# Mutations in a nanobody directed at a bacterial DUF4926 protein

The binder, a nanobody, covers a patch of strands and adjoining loops on a bacterial DUF4926 domain-containing protein. This surface mixes aromatic and aliphatic side chains with acidic groups and exposed backbone. All structures and effects described here are predicted, and none is measured.

Target sequence: MKFKLYQEVVLLSDILEKNLKKGDIATVIDFHPSKHTADGYSLEVFNALGDTIAVLTLPESGIDELKESEVLSIRVLENI

Starting binder: QVQLVESGGGLVQPGRSLRLSCAASGYTISKSMSAWYRQAPGKQRELVASIFAAGHTGYADSVKGRFTISRDNGKNTVYLQMNSLKPEDTAVYYCNVRKRGYWGQGTQVTVSS

This is the structural model for those sequences.
Amino acid sequence: MKFKLYQEVVLLSDILEKNLKKGDIATVIDFHPSKHTADGYSLEVFNALGDTIAVLTLPESGIDELKESEVLSIRVLENI
Amino acid sequence: QVQLVESGGGLVQPGRSLRLSCAASGYTISKSMSAWYRQAPGKQRELVASIFAAGHTGYADSVKGRFTISRDNGKNTVYLQMNSLKPEDTAVYYCNVRKRGYWGQGTQVTVSS
């Protein structure tokens, strides 16, 4: 598995139905190996105070590791 | 104020069991993840087990099949059932609730052969 359980990862695209955007941080909570398709990861997303705001599953290609060259910043959730 | 009270630690022989409890007040534990960490003398604190808001659980490889994390939302309490204890499990065990959130003061587990 490319990403470790409990590792923080960054979303590579918007997930509109979960009110999430590219650049949001998620925690890997489960791994779904596949022989015929890409491996998948279940993710949990937390707000700035640490409460859970979303749970989702994405293919490996939908997430990436955090990098030393990156600085985290605040995104305000939109109330839709 | 959020308070976490850990209990259930102690001195046990190898192969025996212990159950740790972490009772929370001031924060509803089902609103986030909870976890147990441990720290042995001279080592870094390591994640042992986690339970996420959605109910998924995860374990360090060293404890898989022996330890079980669980949550009782009615009692606002997180548990760690530790079976088949080994000397290598000797550590202070810390409860953590809310991601980047609250920590207990720790409870000592000593497994002496």

Numbering runs sequentially along each chain, with no antibody scheme applied.

## Serine in place of Lys99

Binder Lys99, in CDR3, rests against target Phe46 and Gly50. With serine there, predicted binding is weaker, and the starting design remains the current lead. The mutant cannot be placed reliably on the target, so its contacts offer no explanation.

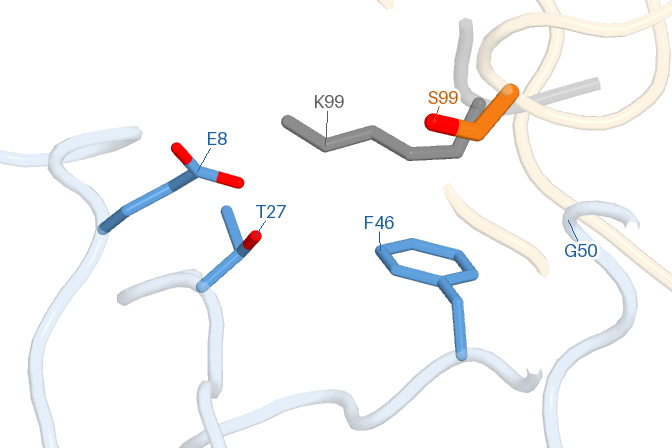
Serine (orange) in place of binder Lys99 (gray), with target Glu8, Thr27, Phe46 and Gly50 in blue. The close-ups each come from a single predicted structure, whose polar contacts are dashed; the text counts only contacts that most of the models share.

## Phenylalanine in place of Gly58

Binder Gly58, in CDR2, only grazes target Tyr6. With phenylalanine, binding is expected to increase, and this mutant becomes the current lead.

The ring lies against target Leu5 and Tyr6, probably covering nonpolar surface that glycine leaves open. Binder Met33 also reaches target Tyr6, and the backbone of binder Ala54 gains a hydrogen bond to target Glu44. Binder Tyr59 loses its backbone bond to target Tyr6.

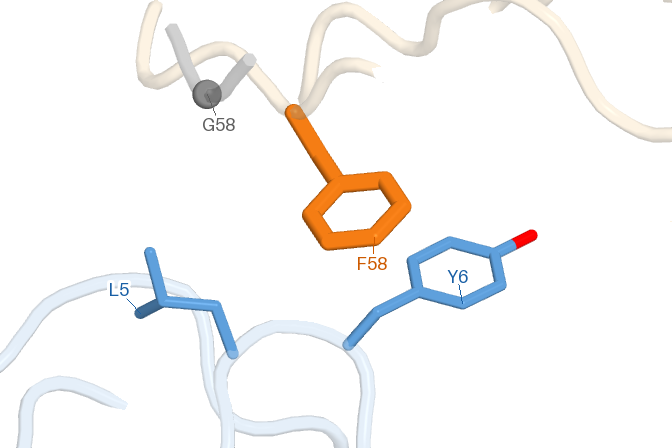
Phenylalanine in place of binder Gly58, with target Leu5 and Tyr6.

## Phenylalanine in place of Tyr27

Binder Tyr27, in CDR1, hydrogen-bonds to target Asp51. The phenylalanine form is predicted to perform far worse than the current lead and is dropped. Its ring scarcely meets the aspartate, suggesting that the missing hydroxyl is what secures this contact.

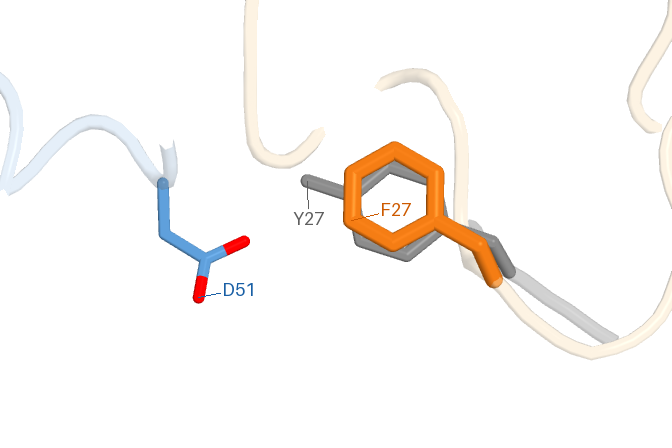
Phenylalanine in place of binder Tyr27, with target Asp51.

## Arginine in place of Gly101

Binder Gly101, in CDR3, has no consistent contact with the target. Arginine is computed to be roughly neutral for affinity, so glycine stays. The new side chain lies against target Leu49 and hydrogen-bonds to the backbone of target Ala48 and Leu49. The cost of ordering a flexible side chain may offset these contacts.

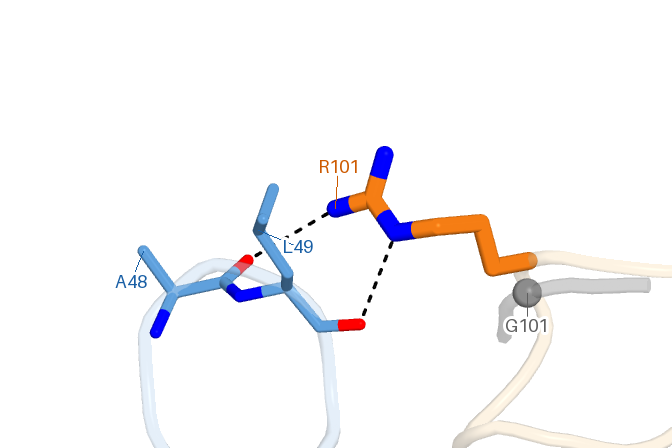
Arginine in place of binder Gly101, with target Ala48 and Leu49.

## Asparagine in place of His56

Binder His56, in CDR2, contacts target Ile29 and Asp30 and hydrogen-bonds to the latter. According to the prediction, asparagine likely enhances binding, and it joins Phe58 in the current lead.

Asparagine keeps the isoleucine contact and the hydrogen bond but no longer presses against the aspartate. A compact amide may fit more easily, although no new contact accounts for the gain.

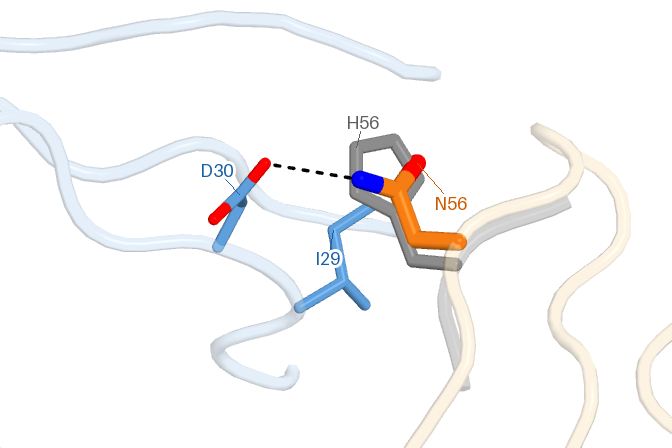
Asparagine in place of binder His56, with target Ile29 and Asp30.

## Serine in place of Lys99, alongside Asn56 and Phe58

Binder Lys99 now forms a salt bridge with target Glu8 and lies against target Phe46. Modelled binding after the mutation to serine is weaker, and lysine is retained. Serine touches only target Gly50, apparently being too short to reach either former partner.

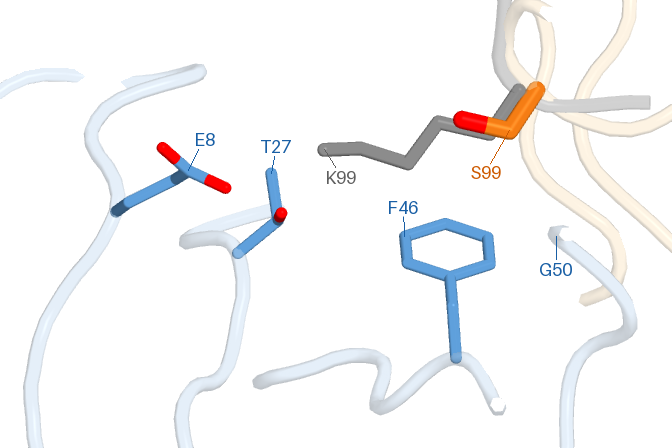
Serine in place of binder Lys99, with target Glu8, Thr27, Phe46 and Gly50.

## Valine in place of Ser50

Binder Ser50, in CDR2, makes marginal contact with target Tyr6. With valine, binding is expected to rise above that of the current lead, and the mutation is carried forward.

Valine sits against the tyrosine, whose ring probably suits a nonpolar neighbor better than a hydroxyl. Binder Lys99 also gains a hydrogen bond to target Thr27.

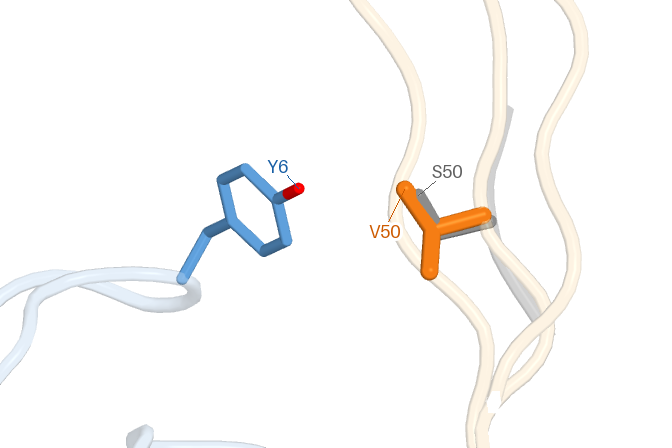
Valine in place of binder Ser50, with target Tyr6.

## Leucine in place of Tyr27

Binder Tyr27 still hydrogen-bonds to target Asp51. In the prediction, the leucine form performs far worse than the current lead, which stands.

Leucine makes no lasting target contact. Hydrogen bonds from binder Ser32 and Arg98 to the target backbone disappear, as does that from binder Lys99 to target Thr27. The tyrosine may therefore help seat the surrounding interface.

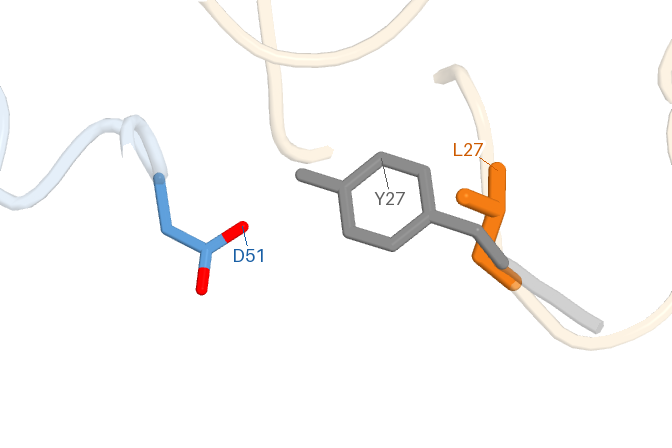
Leucine in place of binder Tyr27, with target Asp51.

## Phenylalanine in place of Tyr27, alongside Val50, Asn56 and Phe58

This mutation keeps the ring of binder Tyr27 but removes the hydroxyl that bonds to target Asp51. It is predicted to reduce affinity and is not kept. Phenylalanine again only brushes the aspartate, and binder Lys99 loses its packing against target Gly50. An aromatic ring alone seems insufficient in either background.

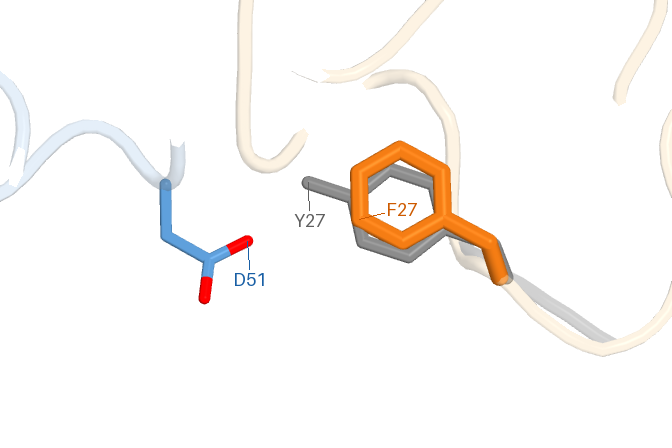
Phenylalanine in place of binder Tyr27, with target Asp51.

## Proline in place of Lys99

Binder Lys99 pairs with target Glu8, hydrogen-bonds to target Thr27 and lies along target Phe46 and Gly50. Its backbone also bonds to the backbone of that glycine. By the prediction, proline likely diminishes binding greatly, and the current lead is unchanged.

No dependable bound arrangement emerges. Proline lacks both a charge and a backbone amide hydrogen, and it restricts loop shape, any of which might contribute.

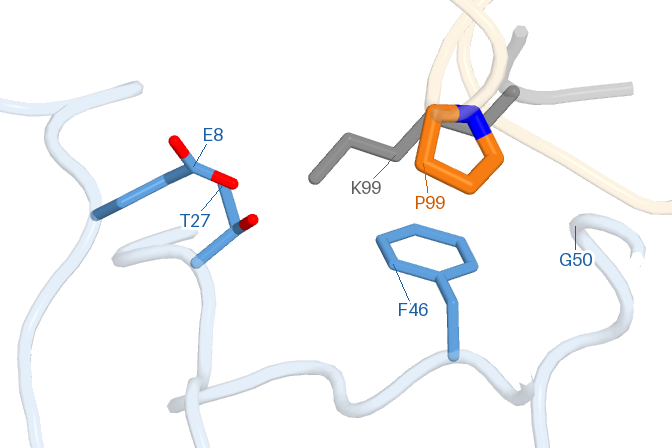
Proline in place of binder Lys99, with target Glu8, Thr27, Phe46 and Gly50.

## Arginine in place of Phe58

Binder Phe58 covers target Leu5 and Tyr6. Computed binding after the mutation to arginine is much weaker, so phenylalanine stays.

Arginine retains only the leucine contact. Binder Tyr37 gains a hydrogen bond to target Tyr6, but binder Lys99 loses its salt bridge and hydrogen bonds. A charged group probably covers this nonpolar patch poorly, with effects that extend to CDR3.

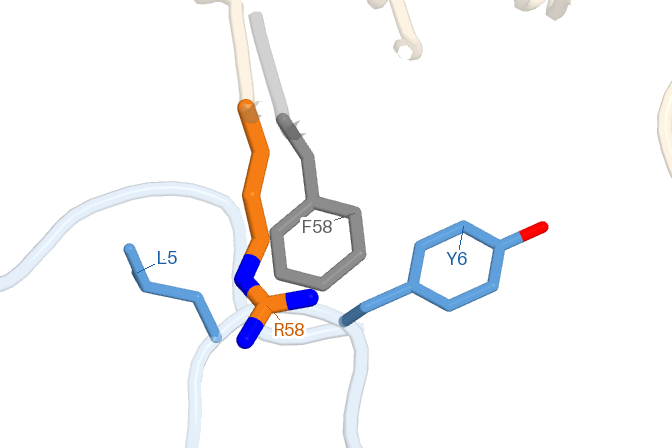
Arginine in place of binder Phe58, with target Leu5 and Tyr6.

## Isoleucine in place of Phe52

Binder Phe52, in CDR2, spans target Tyr6, Thr27, Ile29 and Glu44. With isoleucine, binding is expected to fall far below that of the current lead, and the mutant is discarded.

Isoleucine reaches only target Ile29 and Glu44. Binder Ala53 and Ala54 lose their backbone bonds to that glutamate, and Ala54 leaves target Val55, although binder Phe58 gains contact with target Ile29. The broad ring likely both covers the strands and positions the CDR2 backbone.

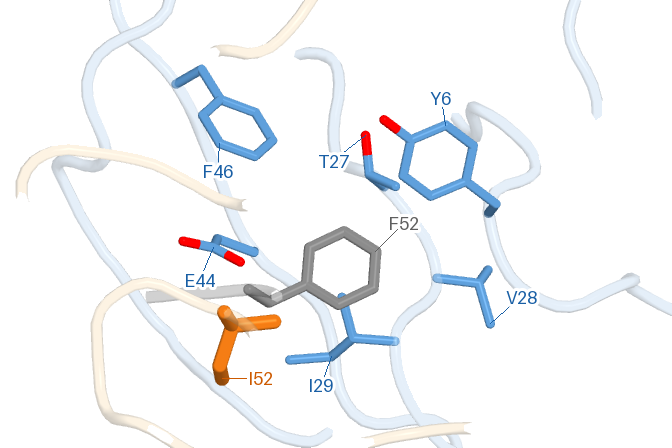
Isoleucine in place of binder Phe52, with target Tyr6, Thr27, Val28, Ile29, Glu44 and Phe46.

## Arginine in place of Lys31

Binder Lys31, in CDR1, shares a backbone-to-backbone hydrogen bond with target Thr52. The arginine form is predicted to perform about on a par with the current lead and is not adopted.

Arginine preserves that bond and adds a salt bridge to target Asp51, while binder Lys99 loses its bond to target Thr27. These changes may cancel, or the backbone contact may be what matters here.

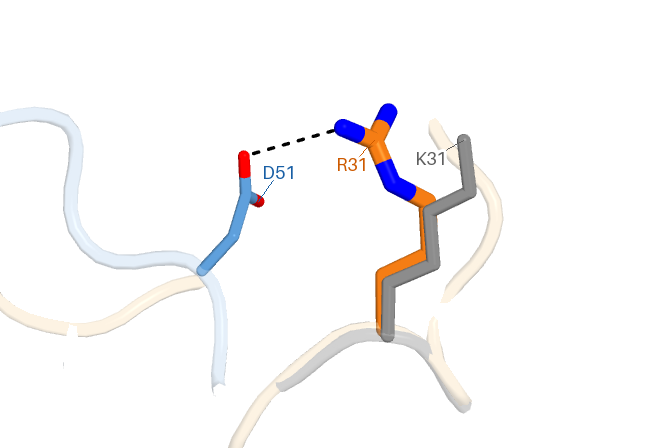
Arginine in place of binder Lys31, with target Asp51.

## Threonine in place of Ser32

Binder Ser32, in CDR1, hydrogen-bonds to the backbone of target Gly50. Threonine is modelled as an affinity-reducing change, and serine remains. The bond survives, but binder Lys99 loses its packing and backbone bond with the same glycine. The added methyl group may crowd this shared site.

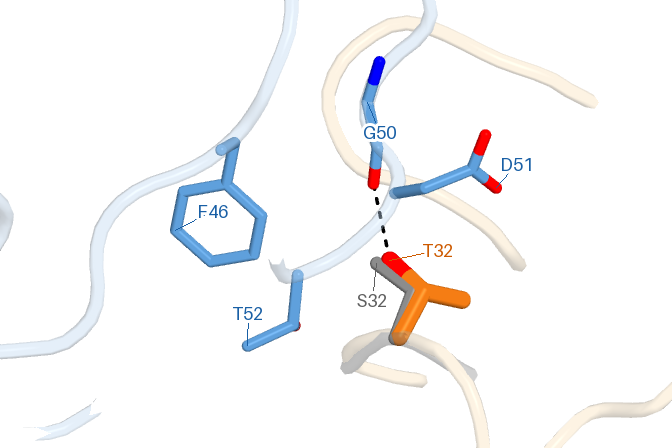
Threonine in place of binder Ser32, with target Phe46, Gly50, Asp51 and Thr52.

## Leucine in place of Lys99

Binder Lys99 makes polar contacts with target Glu8, Thr27 and Gly50 while resting against target Phe46 and Gly50. The prediction indicates that leucine likely weakens binding sharply, leaving the current lead in place. Leucine keeps the packing but none of the polar contacts, suggesting that nonpolar bulk alone cannot replace lysine.

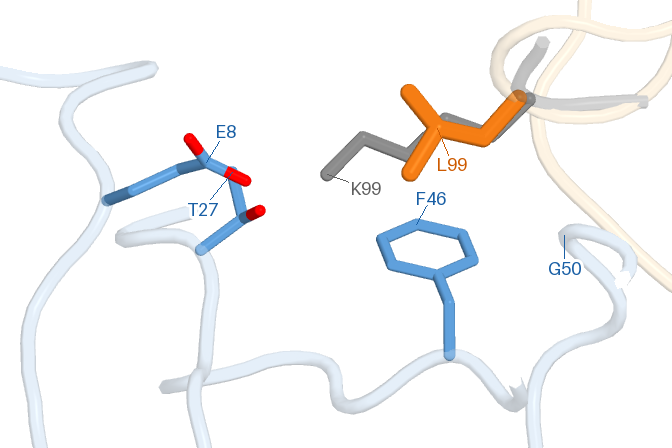
Leucine in place of binder Lys99, with target Glu8, Thr27, Phe46 and Gly50.

## Arginine in place of Asn56

Binder Asn56 touches target Ile29 and hydrogen-bonds to target Asp30. Predicted binding with arginine is much weaker, and asparagine is kept.

Arginine contacts both residues and forms a salt bridge with the aspartate, while binder Lys99 loses its bond to target Thr27. These contacts do not readily explain so large a loss, though the histidine result also suggests a preference for a small side chain.

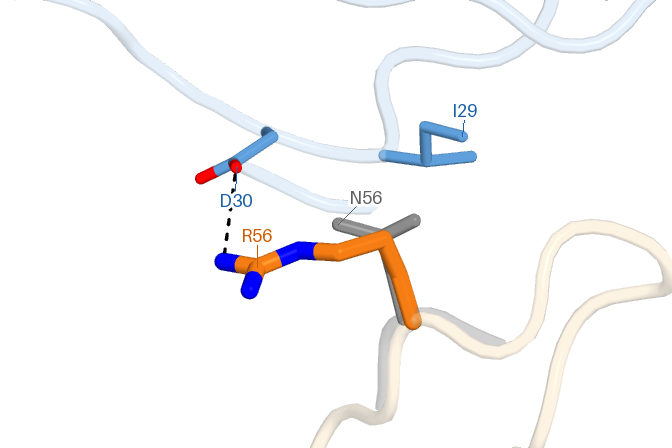
Arginine in place of binder Asn56, with target Ile29 and Asp30.

## Val50, Asn56 and Phe58 together

The best design carries valine in place of Ser50, asparagine in place of His56 and phenylalanine in place of Gly58, all in CDR2. It is predicted to bind far better than the starting binder, and its interface is modelled with confidence.

Final binder: QVQLVESGGGLVQPGRSLRLSCAASGYTISKSMSAWYRQAPGKQRELVAVIFAAGNTFYADSVKGRFTISRDNGKNTVYLQMNSLKPEDTAVYYCNVRKRGYWGQGTQVTVSS

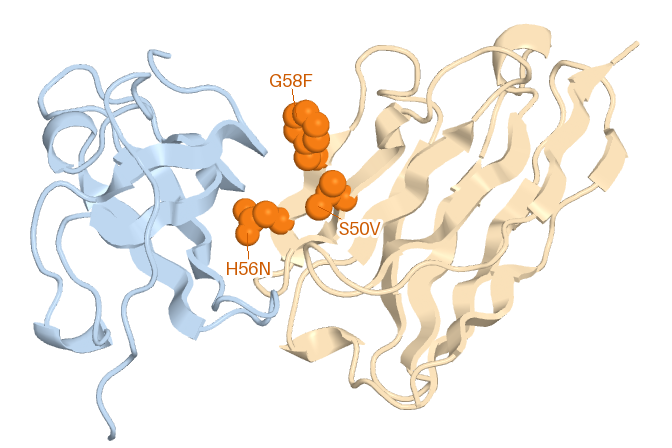
The final complex, with the target in pale blue, the binder in pale orange and binder Val50, Asn56 and Phe58 as orange spheres.

The predictions favor nonpolar cover around target Tyr6, supplied by aromatic rings at binder positions 52 and 58 and valine at 50. For the target's acidic groups, they favor tyrosine at binder position 27 facing target Asp51, a compact amide at 56 facing target Asp30, and lysine at 99 reaching target Glu8. Beside target Gly50, a small, unbranched serine is preferred at binder position 32.

They disfavor removing the hydroxyl at binder position 27, swapping the ring at 52 for isoleucine, adding a branch at 32, or replacing Lys99 with a shorter, uncharged residue. Despite the acidic surface, added arginine brings no predicted gain, being about neutral at binder positions 31 and 101 and strongly unfavorable at 56 and 58.